Designing a minibinder against a putative rubrerythrin

The target was a putative rubrerythrin subfamily protein from Acidobacteriaceae, possibly a single domain of it.

Target sequence: MLEISAENEFAIQDLLAAFEDETNAQAKYLAFAEKADAEQLHGAASLCRAAARSEHFHAARHARAMRQLGVDVQCAPRKAEVKSTLENMRNALEAEEHEIVEMYPGVLEAARKQRNQTVIRSFTWAMEAEKSHAVLYGEAVALLEAGRSDSWIEDAREFYVCPECGYTAETLKRDESCPVCRCSQERFEAVE

Starting binder sequence: MDYLEFLRKFGDILSENVNKEAYRNLLDMADEFRDWILEKIEKGEKPTPEEAKKELEKLFKEYAEEDEDEELFEKIEKFFKELLKEL

Folding the sequences together gives this model.
């Protein structure tokens, strides 16, 4: 594809916006992990690093889709605002819910009209994987609000991230496939 | 078959392949081939099974880097034959 059609221009704009969102989310979650470690909430830090790794995979897949449309991209992430870990986990949960309910459904509607299956796959996998982040961030918020320092939130631990779609799990089920993209869970990355 | 179901079923065909670059390449191939089929149908030129096999062989050679996995190709071809019947 040497020329960019009007339809591909809209797809590239949506992919770029999603790519920038995921790149910014990655940087933000890494900053949240540093804050969580400084607050001795090492399990929350592990979760943030796992979510950041997941957002990296989303960004990489969006970039791959843009390259197939003839565009190479880079993004310098915005500097993230960092507050208390509880406030940061609430921010992360709200951001994930916005992606699931508003952002990805909107860009998917447009992508389906354009019938670009690679673009649809990139958005579909990211949106489905964000649901796993929302579950985990929701658990972190609930634990922090309850003052449960004797839970997983204090101690560093492994989370497992699908390298294809970013699905993030608390446990690795080696004999099963990713529930989103169906790659083997043996391929999941452990992130602590 | 909607697209999420397509991705799940195709991913299951690839589930025994742990080489991450081959996995990604073959998913990209599957998307390109599905796009080719849908474009042909939109133009009223639905491919015959023979035309579809020829295009799939071309794409598989390009994306699989001379892997020469005939058993995998046959599974992929069978999947797309069934998909083509639905369309």
């Amino acid at each position: 594809m040497l020329e960019i059609s009007a339809e591909n221009e809209f797809a590239i704009q949506d992919l770029l916006a999603a790519f920038e969102d995921e790149t910014n989310a990655q940087a933000k979650y890494l900053a949240f992990a540093e804050k969580a470690d400084a607050e001795q909430l090492h399990g929350a830090a592990s979760l943030c690093r796992a979510a950041a790794r997941s957002e990296h995979f989303h960004a990489a897949r969006h970039a791959r889709a843009m390259r197939q449309l003839g565009v190479d991209v880079q993004c310098a992430p915005r500097k993230a605002e960092v507050k208390s870990t509880l406030e940061n986990m609430r921010n992360a949960l709200e951001a994930e819910e916005h992606e699931i309910v508003e952002m990805y459904p909107g860009v998917l509607e447009a992508a389906r009209k354009q019938r670009n299956q690679t673009v649809i796959r990139s958005f579909t996998w990211a949106m489905e994987a964000e649901k796993s982040h929302a579950v985990l961030y929701g658990e972190a918020v609930a634990l922090l609000e309850a003052g449960r320092s004797d839970s997983w939130i204090e101690d560093a631990r492994e989370f497992y991230v699908c390298p294809e779609c970013g699905y993030t799990a608390e446990t690795l089920k080696r004999d099963e496939s990713c529930p989103v993209c169906r790659c083997s869970q043996e391929r999941f990355e452990a992130v602590e | 078959m909607d697209y999420l179901e397509f991705l799940r079923k195709f991913g299951d065909i690839l589930s025994e392949n742990v080489n991450k670059e081959a996995y990604r390449n073959l998913l990209d191939m599957a998307d390109e081939f599905r796009d080719w089929i849908l474009e042909k149908i939109e133009k009223g030129e639905k491919p015959t099974p023979e035309e579809a096999k020829k295009e799939l062989e071309k794409l598989f050679k390009e994306y699989a880097e001379e892997d020469e996995d005939e058993e995998l190709f046959e599974k992929i071809e069978k999947f797309f034959k069934e998909l083509l019947k639905e369309l």

All structures and outcomes here were computed, and none was measured in an experiment.

The first trial, Arg24Gly in the binder's second helix, was predicted to be harmful. Neither the starting design nor the variant could be placed reliably on the target, so contacts offered no explanation. Glycine tends to destabilize helices, which may have contributed.

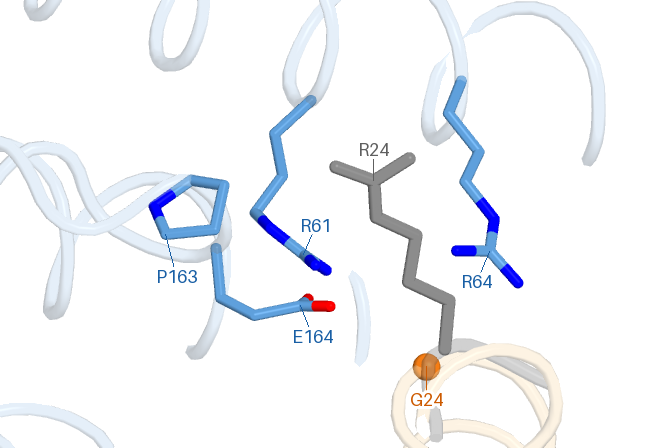
Arg24Gly with target Arg61, Arg64, Pro163 and Glu164; close-ups show old side chains in gray, new ones in orange and target residues in blue. Only one of the repeated predictions is pictured each time, with dashes for its possible hydrogen bonds; only those that persist from model to model count as bonds in the text.

Asp31Tyr, in the same helix, was also predicted to be harmful. It exchanged a small acid for a bulky aromatic ring, but the binder's position remained too uncertain to say why that mattered.

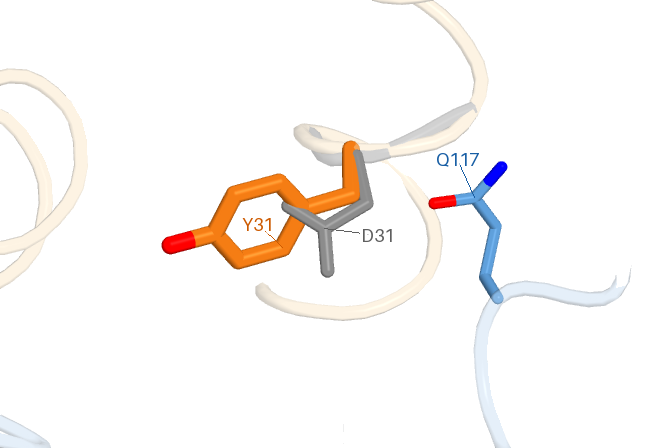
Asp31Tyr with target Gln117.

The third trial combined Leu7Val and Ile13Leu in the first helix, Ile37Leu in the second and Lys81Glu in the fourth, and the set was predicted to be harmful. Three edits reshaped hydrophobic side chains and one reversed a charge. With no dependable model of the complex, none could be singled out.

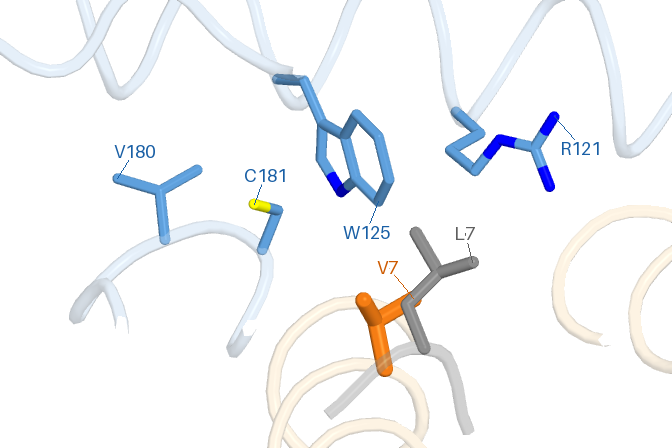
Leu7Val with target Arg121, Trp125, Val180 and Cys181.

For Leu7Arg alone, the prediction was again harmful. A hydrophobic side chain became long and positively charged, and there were still no trustworthy contacts to interpret.

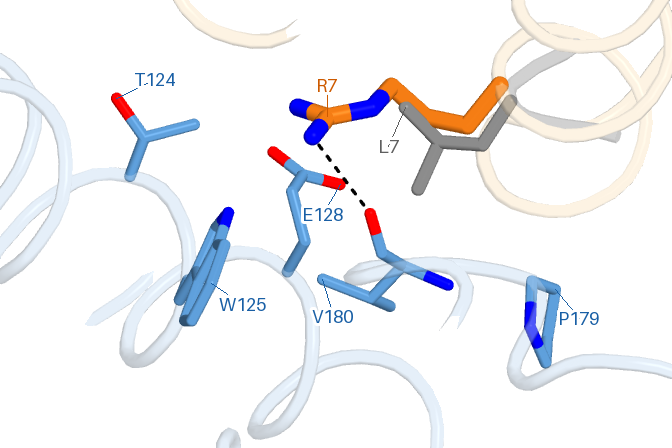
Leu7Arg with target Thr124, Trp125, Glu128, Pro179 and Val180.

Asp12Glu and Ser15Gly, paired in the first helix, were predicted to be harmful. One lengthened an acid and the other removed a side chain, but the binder found no definite site and the cause stayed unclear.

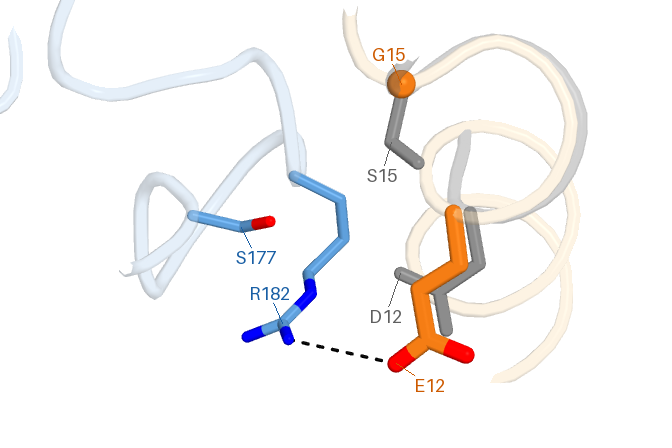
Asp12Glu and Ser15Gly with target Ser177 and Arg182.

Tyr3Phe, near the beginning of the first helix, was likewise predicted to be harmful. Only a hydroxyl was removed, and the uncertain placement hid any role it had. The starting design remained the current lead.

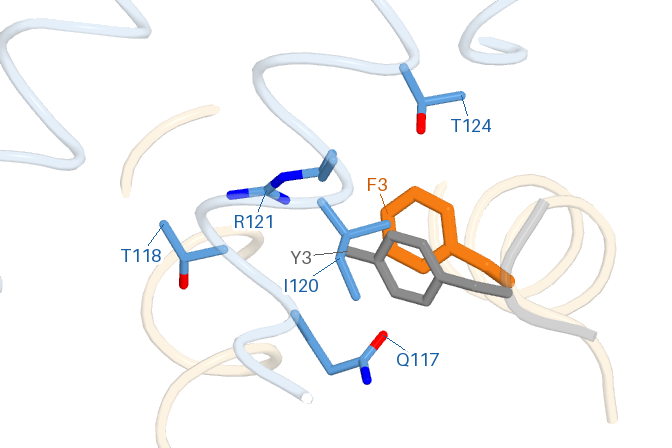
Tyr3Phe with target Gln117, Thr118, Ile120, Arg121 and Thr124.

The seventh trial joined Lys20Gln and Asp35Tyr in the second helix and was predicted to be helpful. The binder now took up a credible position. Its Gln20 lay against target Arg187 and hydrogen-bonded to it, while its Tyr35 rested on target Arg115 and Gln117. A neutral amide plausibly suited the neighborhood of an arginine better than a positive lysine did, although neither edit was tested alone. Both entered the current lead.

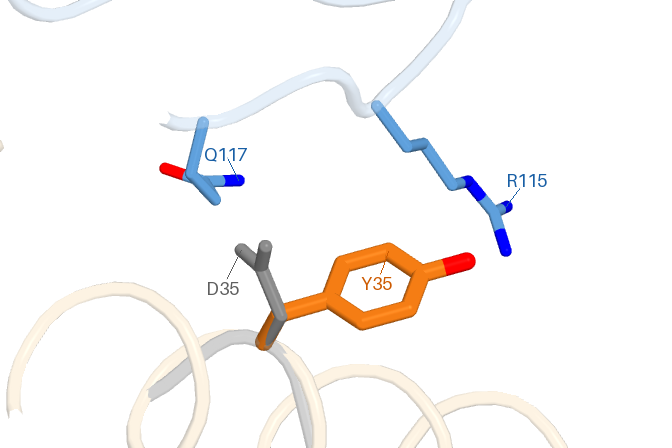
Asp35Tyr with target Arg115 and Gln117.

Next came Tyr35Gln, predicted to be very helpful. Where tyrosine had only leaned on target Arg115 and Gln117, glutamine hydrogen-bonded to their backbone. Its amide, on a longer arm than the original aspartate and able to donate hydrogen bonds, seemed well matched to this junction of loop and helix. Elsewhere, binder Leu4 gained contact with target Thr124, binder Leu27 met target Arg121, and binder Asn25 formed a hydrogen bond to target Arg64. An unfavorable approach between binder Arg24 and target Arg187 also disappeared. The whole binder had apparently seated itself better, and Gln35 was carried forward.

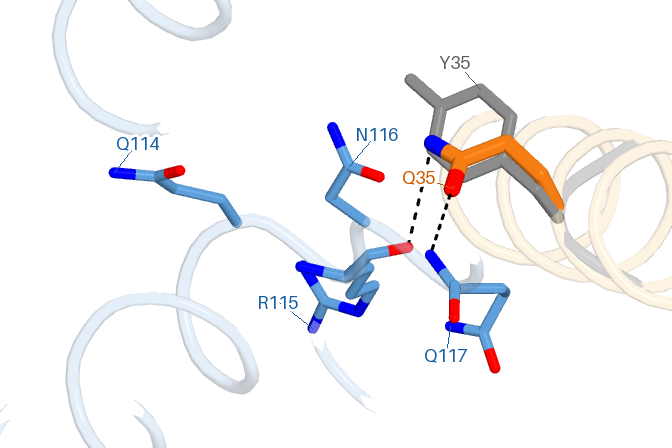
Tyr35Gln with target Gln114, Arg115, Asn116 and Gln117.

Arg24Thr was predicted to be very harmful. The binder's arginine had lain along target Glu164 and formed a salt bridge with it, whereas threonine made only a hydrogen bond. The first helix changed its contacts too: binder Tyr3 left target Thr124 and the backbone of Arg121 for Gln117, and binder Leu4 also lost Thr124. Binder Tyr23 gained a hydrogen bond to the backbone of target Cys183. In this design, the lost charge pair and the rearrangement together may have accounted for the drop. The current lead kept Arg24.

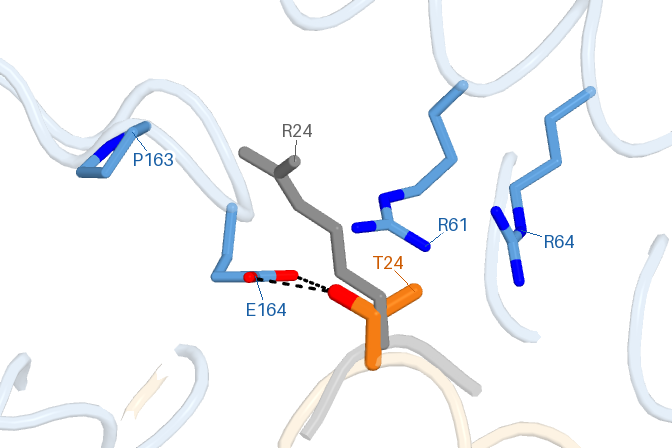
Arg24Thr with target Arg61, Arg64, Pro163 and Glu164.

In the tenth trial, Leu27Met was predicted to be helpful. Both side chains sat in the middle of the binder's second helix against target Arg121 and Trp125, but with methionine present, binder Tyr23 also reached Trp125. The flexible, unbranched methionine may have fitted the tryptophan ring and arginine stem more closely while leaving room for its neighbor. Met27 joined the current lead.

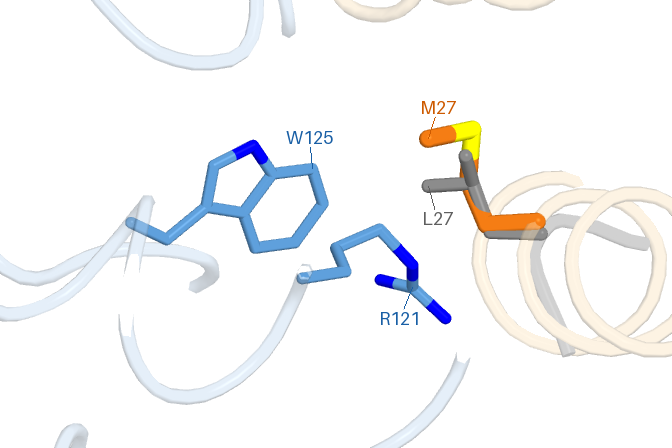
Leu27Met with target Arg121 and Trp125.

Tyr3His, Tyr23Phe, Arg24Thr and Arg34Phe, made together, were predicted to be helpful. Binder His3 kept tyrosine's contacts with target Ile120 and Arg121, gave up Thr124 and the hydrogen bond to the Arg121 backbone, and bonded to Gln117 instead. Binder Phe23, lacking a hydroxyl, lost the hydrogen bond to the backbone of target Cys181, along with the contact with Trp125. It stayed against Glu164 and Cys183 and added Arg182. Binder Thr24 again replaced the salt bridge to target Glu164 with a hydrogen bond, and binder Gln20 lost its own bond to that glutamate. Binder Phe34 covered target Gln117 without the hydrogen bond that arginine had made.

These contacts did not readily explain the gain. Removing two arginines may have eased repulsion from an arginine-rich target surface, but no single edit could be credited. Arg24Thr had been very harmful alone in an earlier design, so its effect was either outweighed or altered by the surrounding changes. All four edits were carried forward.

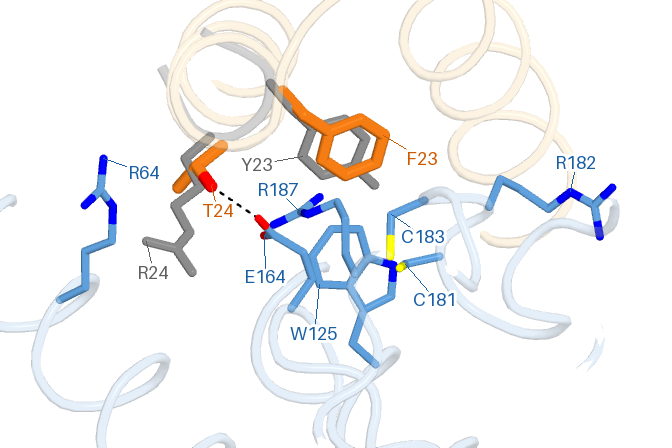
Tyr23Phe and Arg24Thr with target Arg64, Trp125, Glu164, Cys181, Arg182, Cys183 and Arg187.

The prediction for Thr24Gln was harmful. The longer side chain hydrogen-bonded to target Arg64 in place of Glu164. Binder Phe23 lost contact with target Arg182, although binder Leu4 regained Thr124. In this setting, the short threonine probably held that end of the helix better against the target's loops, and it stayed in the current lead.

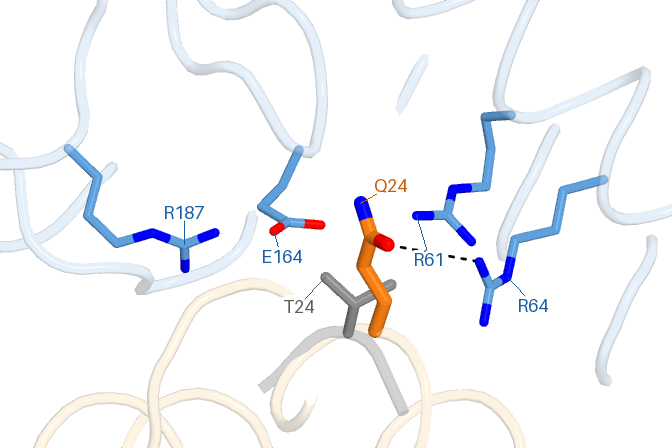
Thr24Gln with target Arg61, Arg64, Glu164 and Arg187.

His3Ser with Leu7Asp was predicted to be very harmful. Binder Ser3 only grazed target Ile120 and Thr124, losing histidine's hydrogen bond to Gln117 and its contact with Arg121. Binder Leu7 had rested on target Arg121 and Thr124, while Asp7 formed a salt bridge with Arg121 and touched and hydrogen-bonded to Trp125. Meanwhile, binder Asp28 lost its salt bridges to target Arg61 and Arg121. Binder Gln35 no longer lay against target Gln117, which binder Leu38 now touched. The new acid may have competed for an arginine that already had partners, while both edits reduced nonpolar contact. Their shares could not be separated, and the pair was dropped.

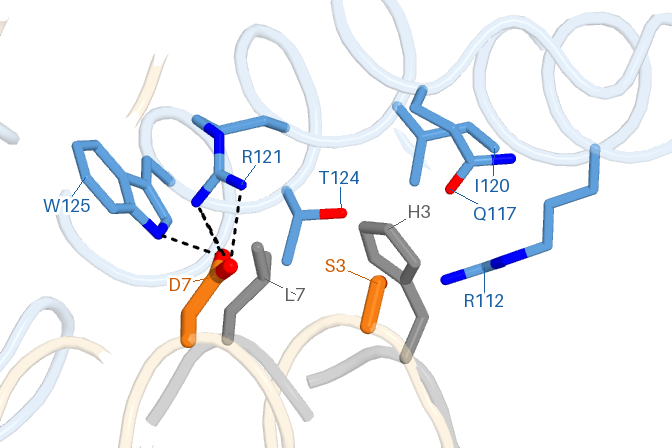
Leu7Asp and His3Ser with target Arg112, Gln117, Ile120, Arg121, Thr124 and Trp125.

The fourteenth trial neutralized two acids in the second helix, through Asp31Gln and Glu42Gln, and was predicted to be very harmful. Binder Asp31 had nestled among target Gln117, Thr118 and Arg121 and formed a salt bridge with Arg121, whereas binder Glu42 had only brushed target Arg115. The variant could no longer be positioned reliably. Losing Asp31 was the likelier cause, consistent with the earlier Asp31Tyr result, though the pairing left this unproven. Both acids were retained.

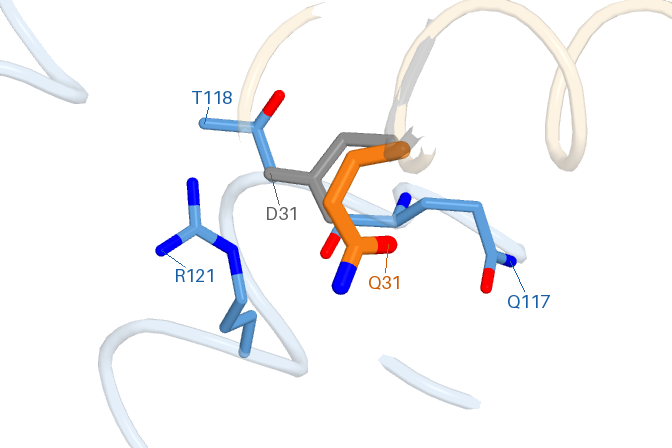
Asp31Gln with target Gln117, Thr118 and Arg121.

Leu7Phe, Arg8Leu, Thr24Arg and Phe34Tyr were together predicted to be harmful. Binder Phe7 added target Ile120 to leucine's contacts, but binder His3 lost Arg121, perhaps through crowding. Binder Leu8 still touched target Arg182 but could not make arginine's hydrogen bond to the backbone of Pro179. Binder Arg24 restored the salt bridge to target Glu164, which binder Gln20 also bonded again, yet it lay against the positive target Arg64. Binder Tyr34 covered target Gln117 as phenylalanine had. Binder Ser15 lost contact with target Cys183, and binder Gln35 lost its bond to the backbone of target Arg115. The scattered losses apparently outweighed the gains, and none of these edits was kept.

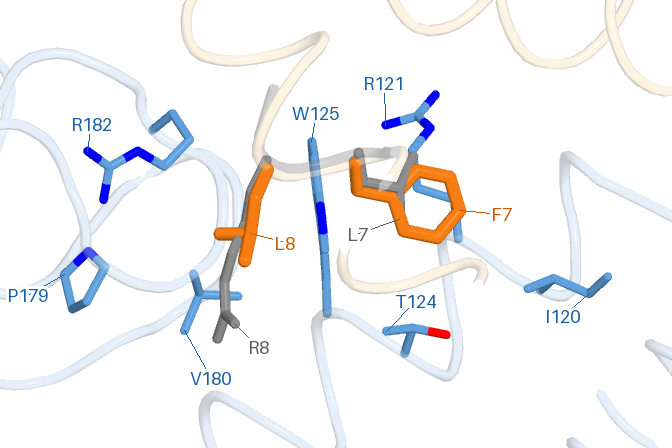
Leu7Phe and Arg8Leu with target Ile120, Arg121, Thr124, Trp125, Pro179, Val180 and Arg182.

The best design overall was therefore the one from the eleventh trial, carrying Tyr3His, Lys20Gln, Tyr23Phe, Arg24Thr, Leu27Met, Arg34Phe and Asp35Gln relative to the start. It was predicted to be far better than the starting design, with a confidently modelled interface.

Final binder sequence: MDHLEFLRKFGDILSENVNQEAFTNLMDMADEFFQWILEKIEKGEKPTPEEAKKELEKLFKEYAEEDEDEELFEKIEKFFKELLKEL

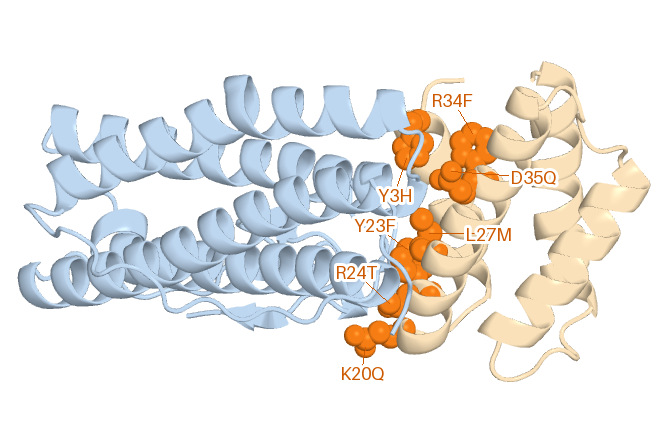
The final complex, with the target in pale blue, the binder in pale orange and side chains that differ from the start as orange spheres.

Overall, the predictions favored a binder whose first two helices met the target's arginines with acids and covered the adjacent surface with nonpolar side chains. At the center, binder Asp31 and Asp28 paired with target Arg121, and Asp28 also engaged Arg61, Arg64 and Gln68. Beside them, a flexible methionine at binder position 27 suited target Arg121 and Trp125, and leucine at position 7 was never bettered. The best-supported single choice was glutamine at binder position 35, bonding to the backbone of target Arg115 and Gln117. Rings at binder positions 3 and 34 also met Gln117, though they were favored only as part of a group.

Along the target's other loops, the favored design placed binder Arg8 at the Pro179 backbone, binder Asp12 and Ser15 at Arg182, binder Phe23 against Glu164, Arg182 and Cys183, and a neutral binder Gln20 at Arg187. Binder position 24 did best when it engaged target Glu164, with the choice of arginine or threonine depending on the rest of the design. The predictions argued against replacing the acid at position 31, putting a charge at position 7, shrinking position 3 or introducing glycine into the helices, although several of these warnings came from combined edits or uncertain placements.